Side chains at the interface of a minibinder and an HMA domain

An arginine stood out on the target's helix, a long, charged side chain among glycines and serines. That helix and the strand beside it formed the binding site on an HMA domain-containing protein from Actinomycetota.

The target sequence was: MSTTTYQVQGMTCGHCVGSVSREVGRLEGVTRVEIELVPDGVSTVTVTSAAPLETTQVALAVAEVGYELTGALS

The starting design, a helical minibinder of 72 residues, was: SPSPFQIYISLLEDYWDVAKIANPADLKRVYDAITDMSLEVMKAPDSELEAVVMRHRAAADVLVAEVKRNNQ

This is the structural model for those sequences.
């Protein structure tokens, strides 16, 4: 069980929480996605998964819905 | 049986599916529903998540049926 918090730029609306949750949540092994929306700032996306995800997988999922992963915290 | 988080994901997919056919008024209702559900899910502790998603399952069934009726 791995939990990683990512920093995401560009999330400004409530429905983008659902969009990011769906794209990240469908990655293999993901069991939970928690998002703290910070409009006009850097939001956080905390992902719980069975095994550590590659940051590139998460970056691609976030980019798919139009936002940018700008960092990761442990 | 699916976990509460998996139920939340399936609800999002149901909403996005009807969003593809929704007129502008119905699209706003679908986006508002996604927003309300998602914010509530993000605030829910794990122990409450099942109750939250099941309540939204019921609401989604109604809204999805209405959007399909209005747009098909």
């Amino acid at each position: 069980m791995s939990t990683t918090t990512y920093q995401v730029q560009g999330m400004t609306c409530g429905h983008c929480v659902g969009s990011v949750s769906r794209e990240v949540g469908r990655l293999e092994g993901v069991t939970r996605v928690e998002i703290e929306l910070v409009p006009d700032g850097v939001s956080t996306v905390t992902v719980t998964s069975a095994a550590p995800l590659e940051t590139t997988q998460v970056a691609l999922a976030v980019a798919e819905v139009g936002y940018e992963l700008t960092g990761a915290l442990s | 049986s699916p976990s509460p988080f998996q139920i939340y994901i399936s609800l999002l997919e149901d909403y996005w599916d009807v969003a593809k056919i929704a007129n502008p008024a119905d699209l706003k209702r679908v986006y508002d529903a996604i927003t309300d559900m998602s914010l509530e899910v993000m605030k829910a502790p794990d122990s409450e998540l099942e109750a939250v998603v099941m309540r939204h399952r019921a609401a989604a069934d109604v809204l999805v049926a209405e959007v399909k009726r209005n747009n098909q």

All structures here were predicted by computer, and all outcomes were scored at the modelled interface rather than measured. Each variant was made from and compared with the best design so far, called the reference.

The substitution T35G, in the binder's second helix, was far superior by the score. Thr35 had rested on the target's Gly14 and hydrogen-bonded to the backbone of His15, whereas glycine only grazed them. The binder's Trp16 now reached His15 and its Leu39 reached Gly14, although its Ala44 and Leu49 left the target's Arg32. Removing the side chain probably let the helices settle closer. This variant became the reference.

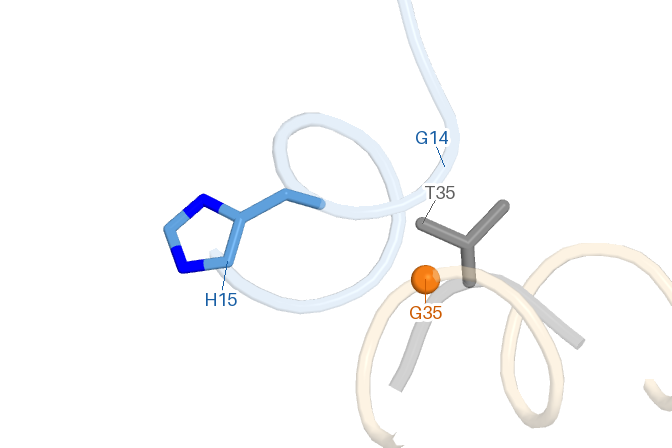
T35G beside target Gly14 and His15, with the old side chain gray, the new one orange and target residues blue. These views use one predicted model apiece and draw its polar contacts as dashes; the description keeps to bonds found in a majority of the models.

F5H, in the first helix, proved far inferior. Phe5 had lain across the target's Gly25, Thr31, Arg32 and Val33. Histidine kept Arg32 and Val33 and hydrogen-bonded to the Val33 backbone, but that bond apparently could not replace the broader nonpolar contact.

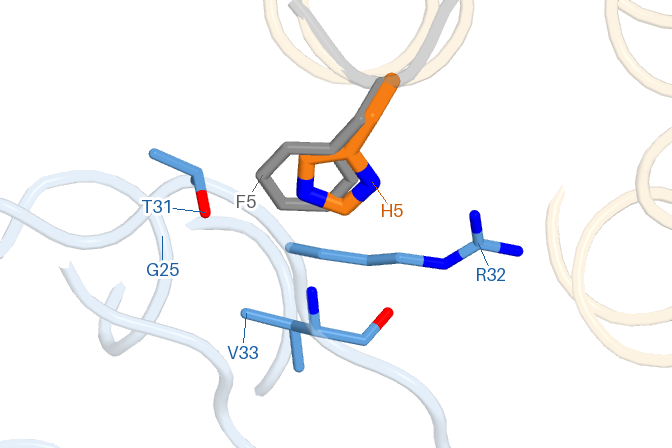
F5H with target Gly25, Thr31, Arg32 and Val33.

Pairing I9Y with E13F in the first helix gave a far inferior score. Ile9 had brushed the target's Ser21 and Arg22, and Glu13 had formed a salt bridge with Arg22. The variant could not be placed reliably, so crowding by the rings and loss of the charge were only possible causes.

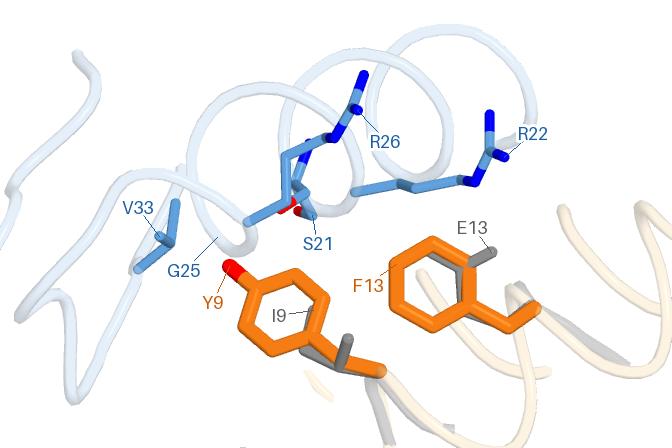
I9Y and E13F laid onto the reference pose, near target Ser21, Arg22 and Gly25.

The variant with E13N and, in the second helix, Y31T was far inferior too. Thr31 still touched the target's His15, as tyrosine had, while Asn13 reduced the salt bridge with Arg22 to a hydrogen bond. Either the lost charge or the lost ring could have been responsible.

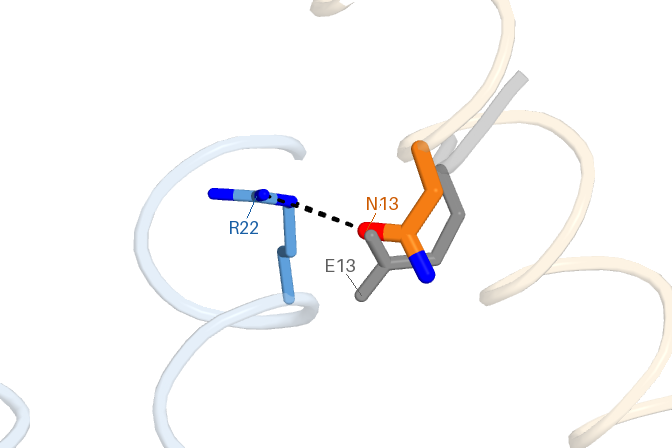
E13N with target Arg22.

W16Q in the first helix, combined with G35T, scored as far inferior, and no dependable pose emerged. Trp16 had covered the target's His15, Gly18, Ser19 and Arg22. Because the variant also restored the less favorable threonine, the loss could not be assigned to glutamine.

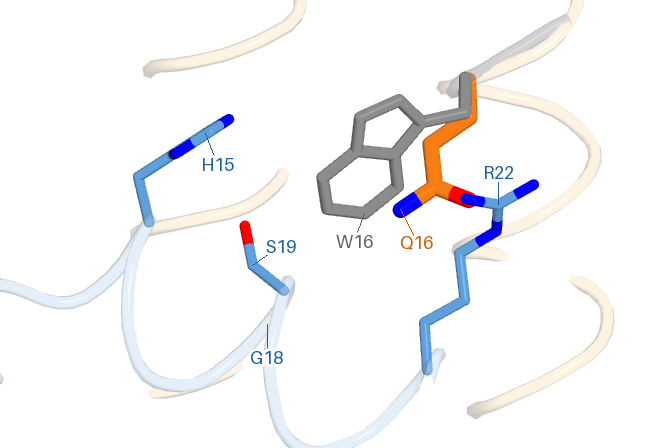
W16Q laid onto the reference pose, with target His15, Gly18, Ser19 and Arg22.

By the score, F5Q was far inferior. A flexible amide replaced the ring that had spanned the target's helix and strand, and the binder's placement became uncertain. As with histidine, a polar group seemed poorly suited to this patch.

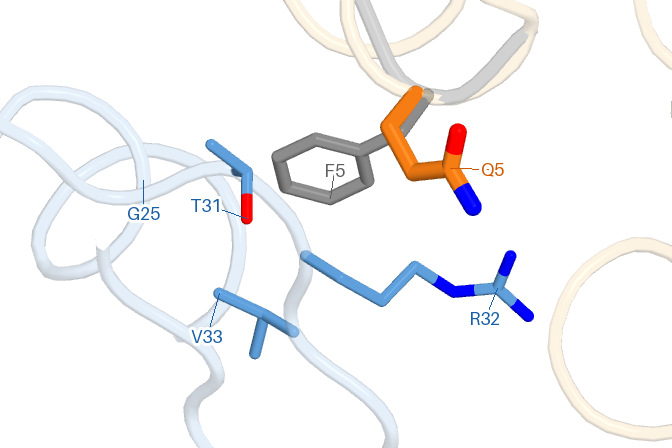
F5Q laid onto the reference pose, with target Gly25, Thr31, Arg32 and Val33.

In the second helix, M42Y came out far inferior. Met42 had nestled against the target's Val17, Glu34 and Ile35. Tyrosine kept these partners and added Val33, with hydrogen bonds to its backbone and to Ser21, but the binder's Trp16 lost the target's His15. The local gains did not explain the result, though a rigid ring may have shifted the binder.

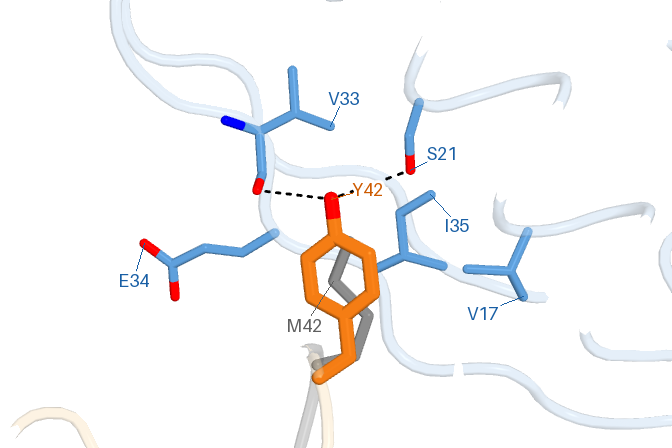
M42Y among target Val17, Ser21, Val33, Glu34 and Ile35.

M42F was also far inferior by the score, with no trustworthy pose. Since phenylalanine lacks tyrosine's hydroxyl, the two results suggested that the ring itself fitted poorly where flexible methionine had lain between helix and strand.

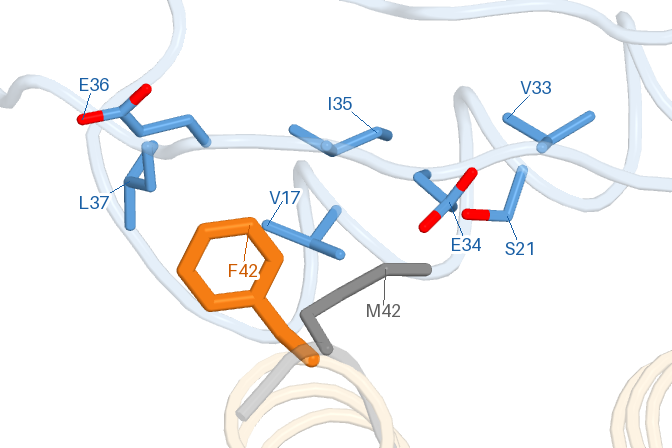
M42F laid onto the reference pose, near target Val17, Val33, Glu34 and Ile35.

Together, I9L and E13D were superior by the score. Where Ile9 had only skimmed the target's Ser21 and Arg22, Leu9 sat against Gly25, and the shorter Asp13 preserved the salt bridge to Arg22. Glycine leaves the backbone exposed, which may have suited leucine, but neither substitution was tested alone. Both entered the reference.

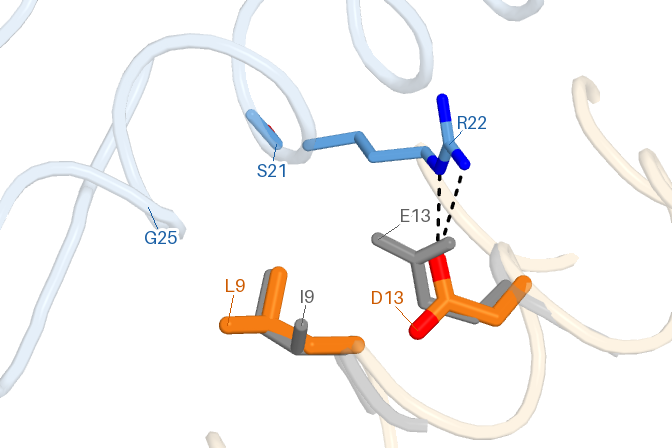
I9L and E13D with target Ser21, Arg22 and Gly25.

L9R with L12V, both in the first helix, produced a far inferior variant. Arg9 stayed on the target's Gly25 and hydrogen-bonded to its backbone. However, Val12 kept only Arg22 where leucine had also reached Gly18, and the binder's Trp16 lost Gly18, Ser19 and Arg22. The pair appeared to loosen packing along the target helix.

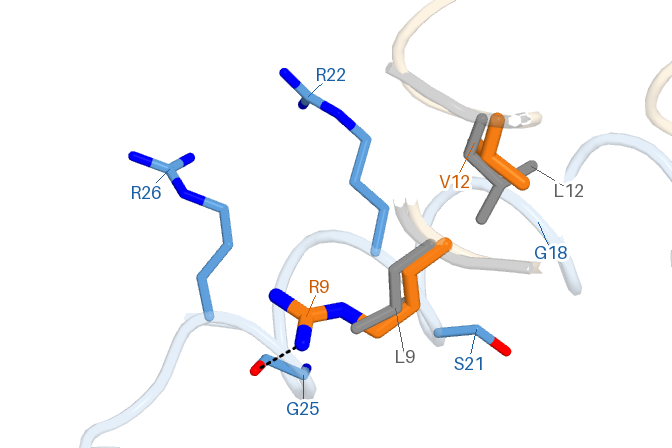
L9R and L12V near target Gly18, Arg22 and Gly25.

The score for G35Y was far inferior. Tyrosine pressed on the target's Gly14, and contacts shifted elsewhere: the binder's Leu9 gained Ser21 and its Leu49 gained Arg32, while its Tyr8, Leu12 and Trp16 lost Ser21, Arg22 and His15, respectively. As with threonine, a side chain here seemed to obstruct close approach.

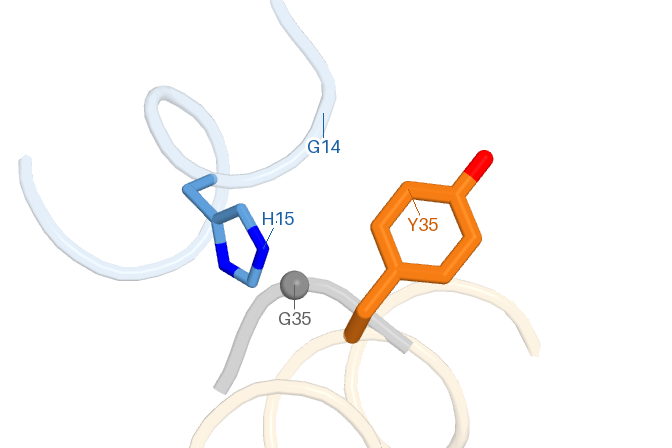
G35Y with target Gly14 and His15.

W16F was superior by the score and was carried into the reference. Phenylalanine covered the same target residues as tryptophan, namely His15, Gly18, Ser19 and Arg22. The smaller ring may have fitted more easily, but the contacts did not explain the gain.

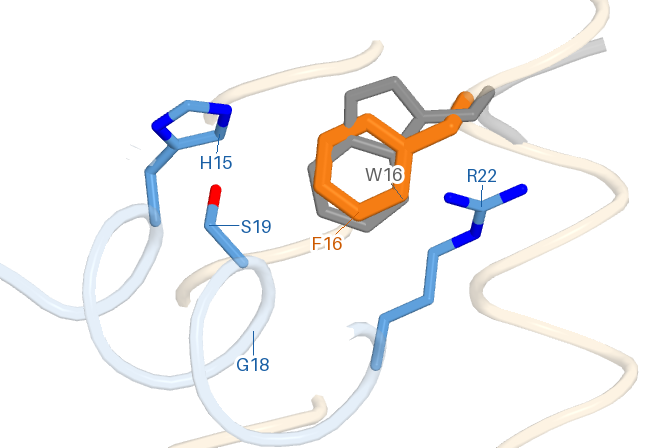
W16F against target His15, Gly18, Ser19 and Arg22.

Combining F5V and D13W gave a far inferior result and no reliable arrangement of the complex. Valine offered less surface to the target's strand than phenylalanine, and tryptophan removed the charge paired with the target's Arg22. Their effects could not be separated.

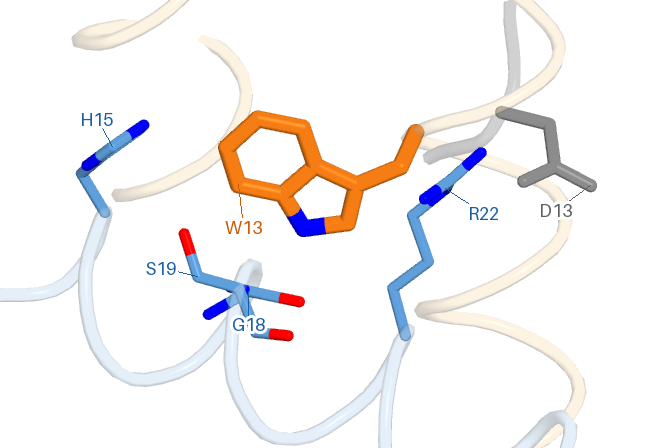
D13W laid onto the reference pose, near target His15, Gly18, Ser19 and Arg22.

On its own, D13L was far inferior by the score, and the pose was again uncertain. Leucine is roughly aspartate's shape but cannot form a salt bridge, so this substitution gave the clearest indication that the target's Arg22 favored an acidic partner.

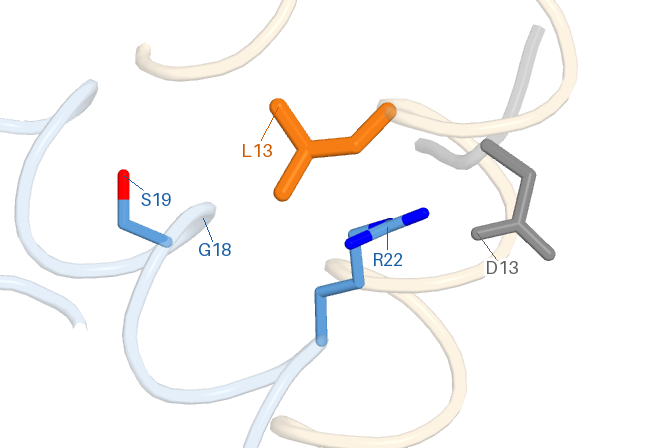
D13L laid onto the reference pose, with target Gly18, Ser19 and Arg22.

The double substitution L9Q and L12Q ranked as far inferior. Leu9 had covered the target's Gly25, and Leu12 its Gly18 and Arg22. With glutamines the prediction settled on no clear pose, perhaps because amides are costly to bury without hydrogen-bond partners.

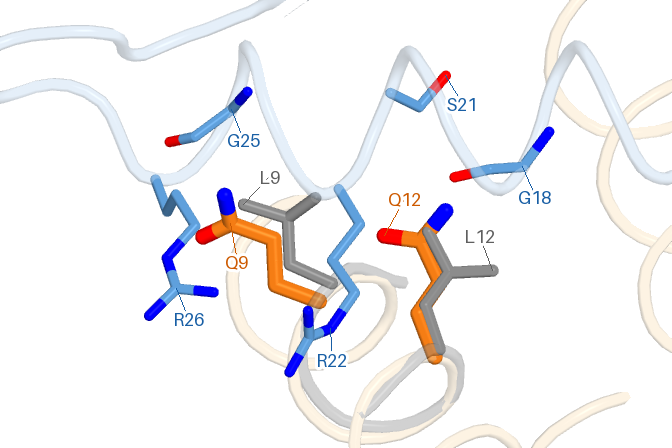
L9Q and L12Q laid onto the reference pose, near target Gly18, Arg22 and Gly25.

F5K made the design far inferior by the score. Phe5 had contacted the target's Thr31, Arg32 and Val33, but lysine kept only Arg32, bringing positive charges together. The binder's Phe16 also lost the target's His15. Repulsion and reduced packing probably both contributed.

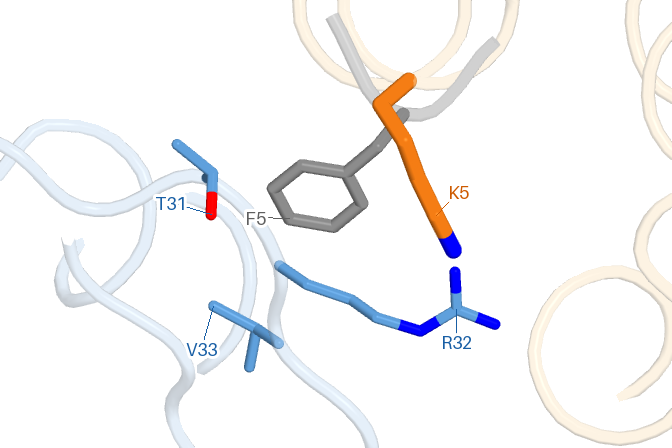
F5K with target Thr31, Arg32 and Val33.

F16N scored about level with the reference, which kept phenylalanine. Asparagine retained the target's Arg22 but gave up His15, Gly18 and Ser19, while the binder's Phe5 regained the target's Gly25. That gain may have compensated, and a ring at position 16 appeared dispensable.

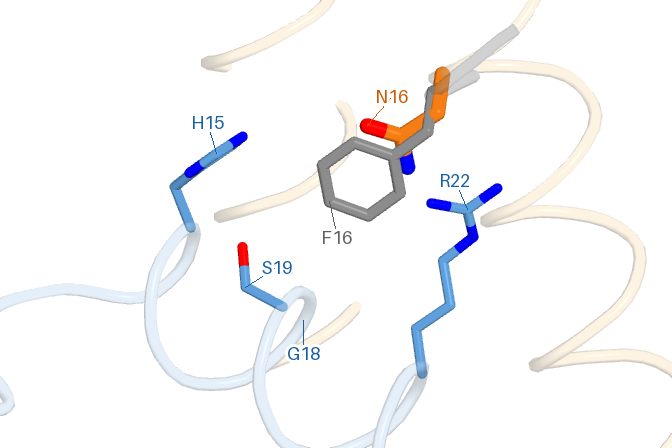
F16N with target His15, Gly18, Ser19 and Arg22.

F5L was inferior by the score, though less severely than the other substitutions there. Leucine touched the target's Val30 and Thr31 but left Arg32 and Val33, and the binder's Phe16 lost His15. Nonpolar character seemed to help without matching the ring's reach.

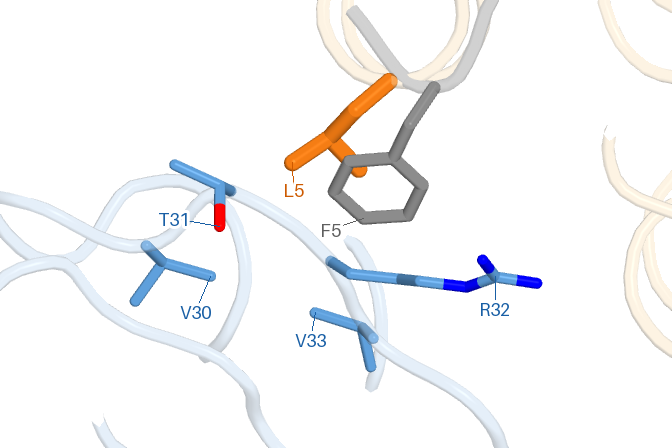
F5L with target Val30, Thr31, Arg32 and Val33.

S3T, in the loop before the first helix, left the score essentially unchanged and was not kept. Neither serine nor threonine made a lasting contact with the target.

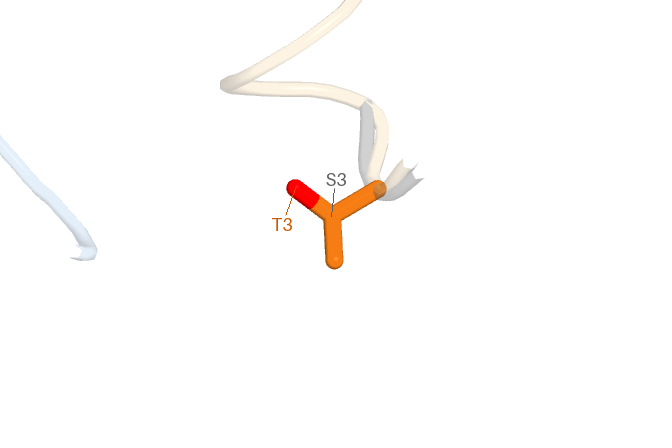
S3T, with no target residue near enough to be drawn.

The best design overall carried I9L, E13D, W16F and T35G. It was far superior to the start by the score, and its interface was predicted with confidence. Its sequence was: SPSPFQIYLSLLDDYFDVAKIANPADLKRVYDAIGDMSLEVMKAPDSELEAVVMRHRAAADVLVAEVKRNNQ

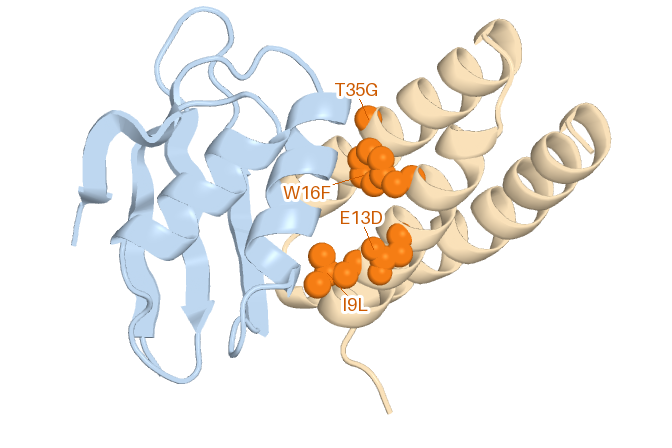
The final complex, with the target pale blue, the binder pale orange and side chains that differ from the start as orange spheres.

Along the binder's first helix, the predictions favored phenylalanine at position 5 against the target's strand, leucines at 9 and 12 over the target's Gly25 and Gly18, and an acid at 13 paired with its Arg22. Position 16 was more tolerant, with phenylalanine preferred to tryptophan and asparagine about as good. In the second helix they favored glycine at 35, opposite the target's Gly14 and His15, and flexible methionine at 42 against its Val17 and Ile35.

For predicted binding, the things to avoid were polar or positive side chains at binder position 5, a polar pair at 9 and 12, loss of the charge at 13, bulk at 35 and aromatic rings at 42. Added hydrogen bonds did not rescue variants that disturbed the modelled packing.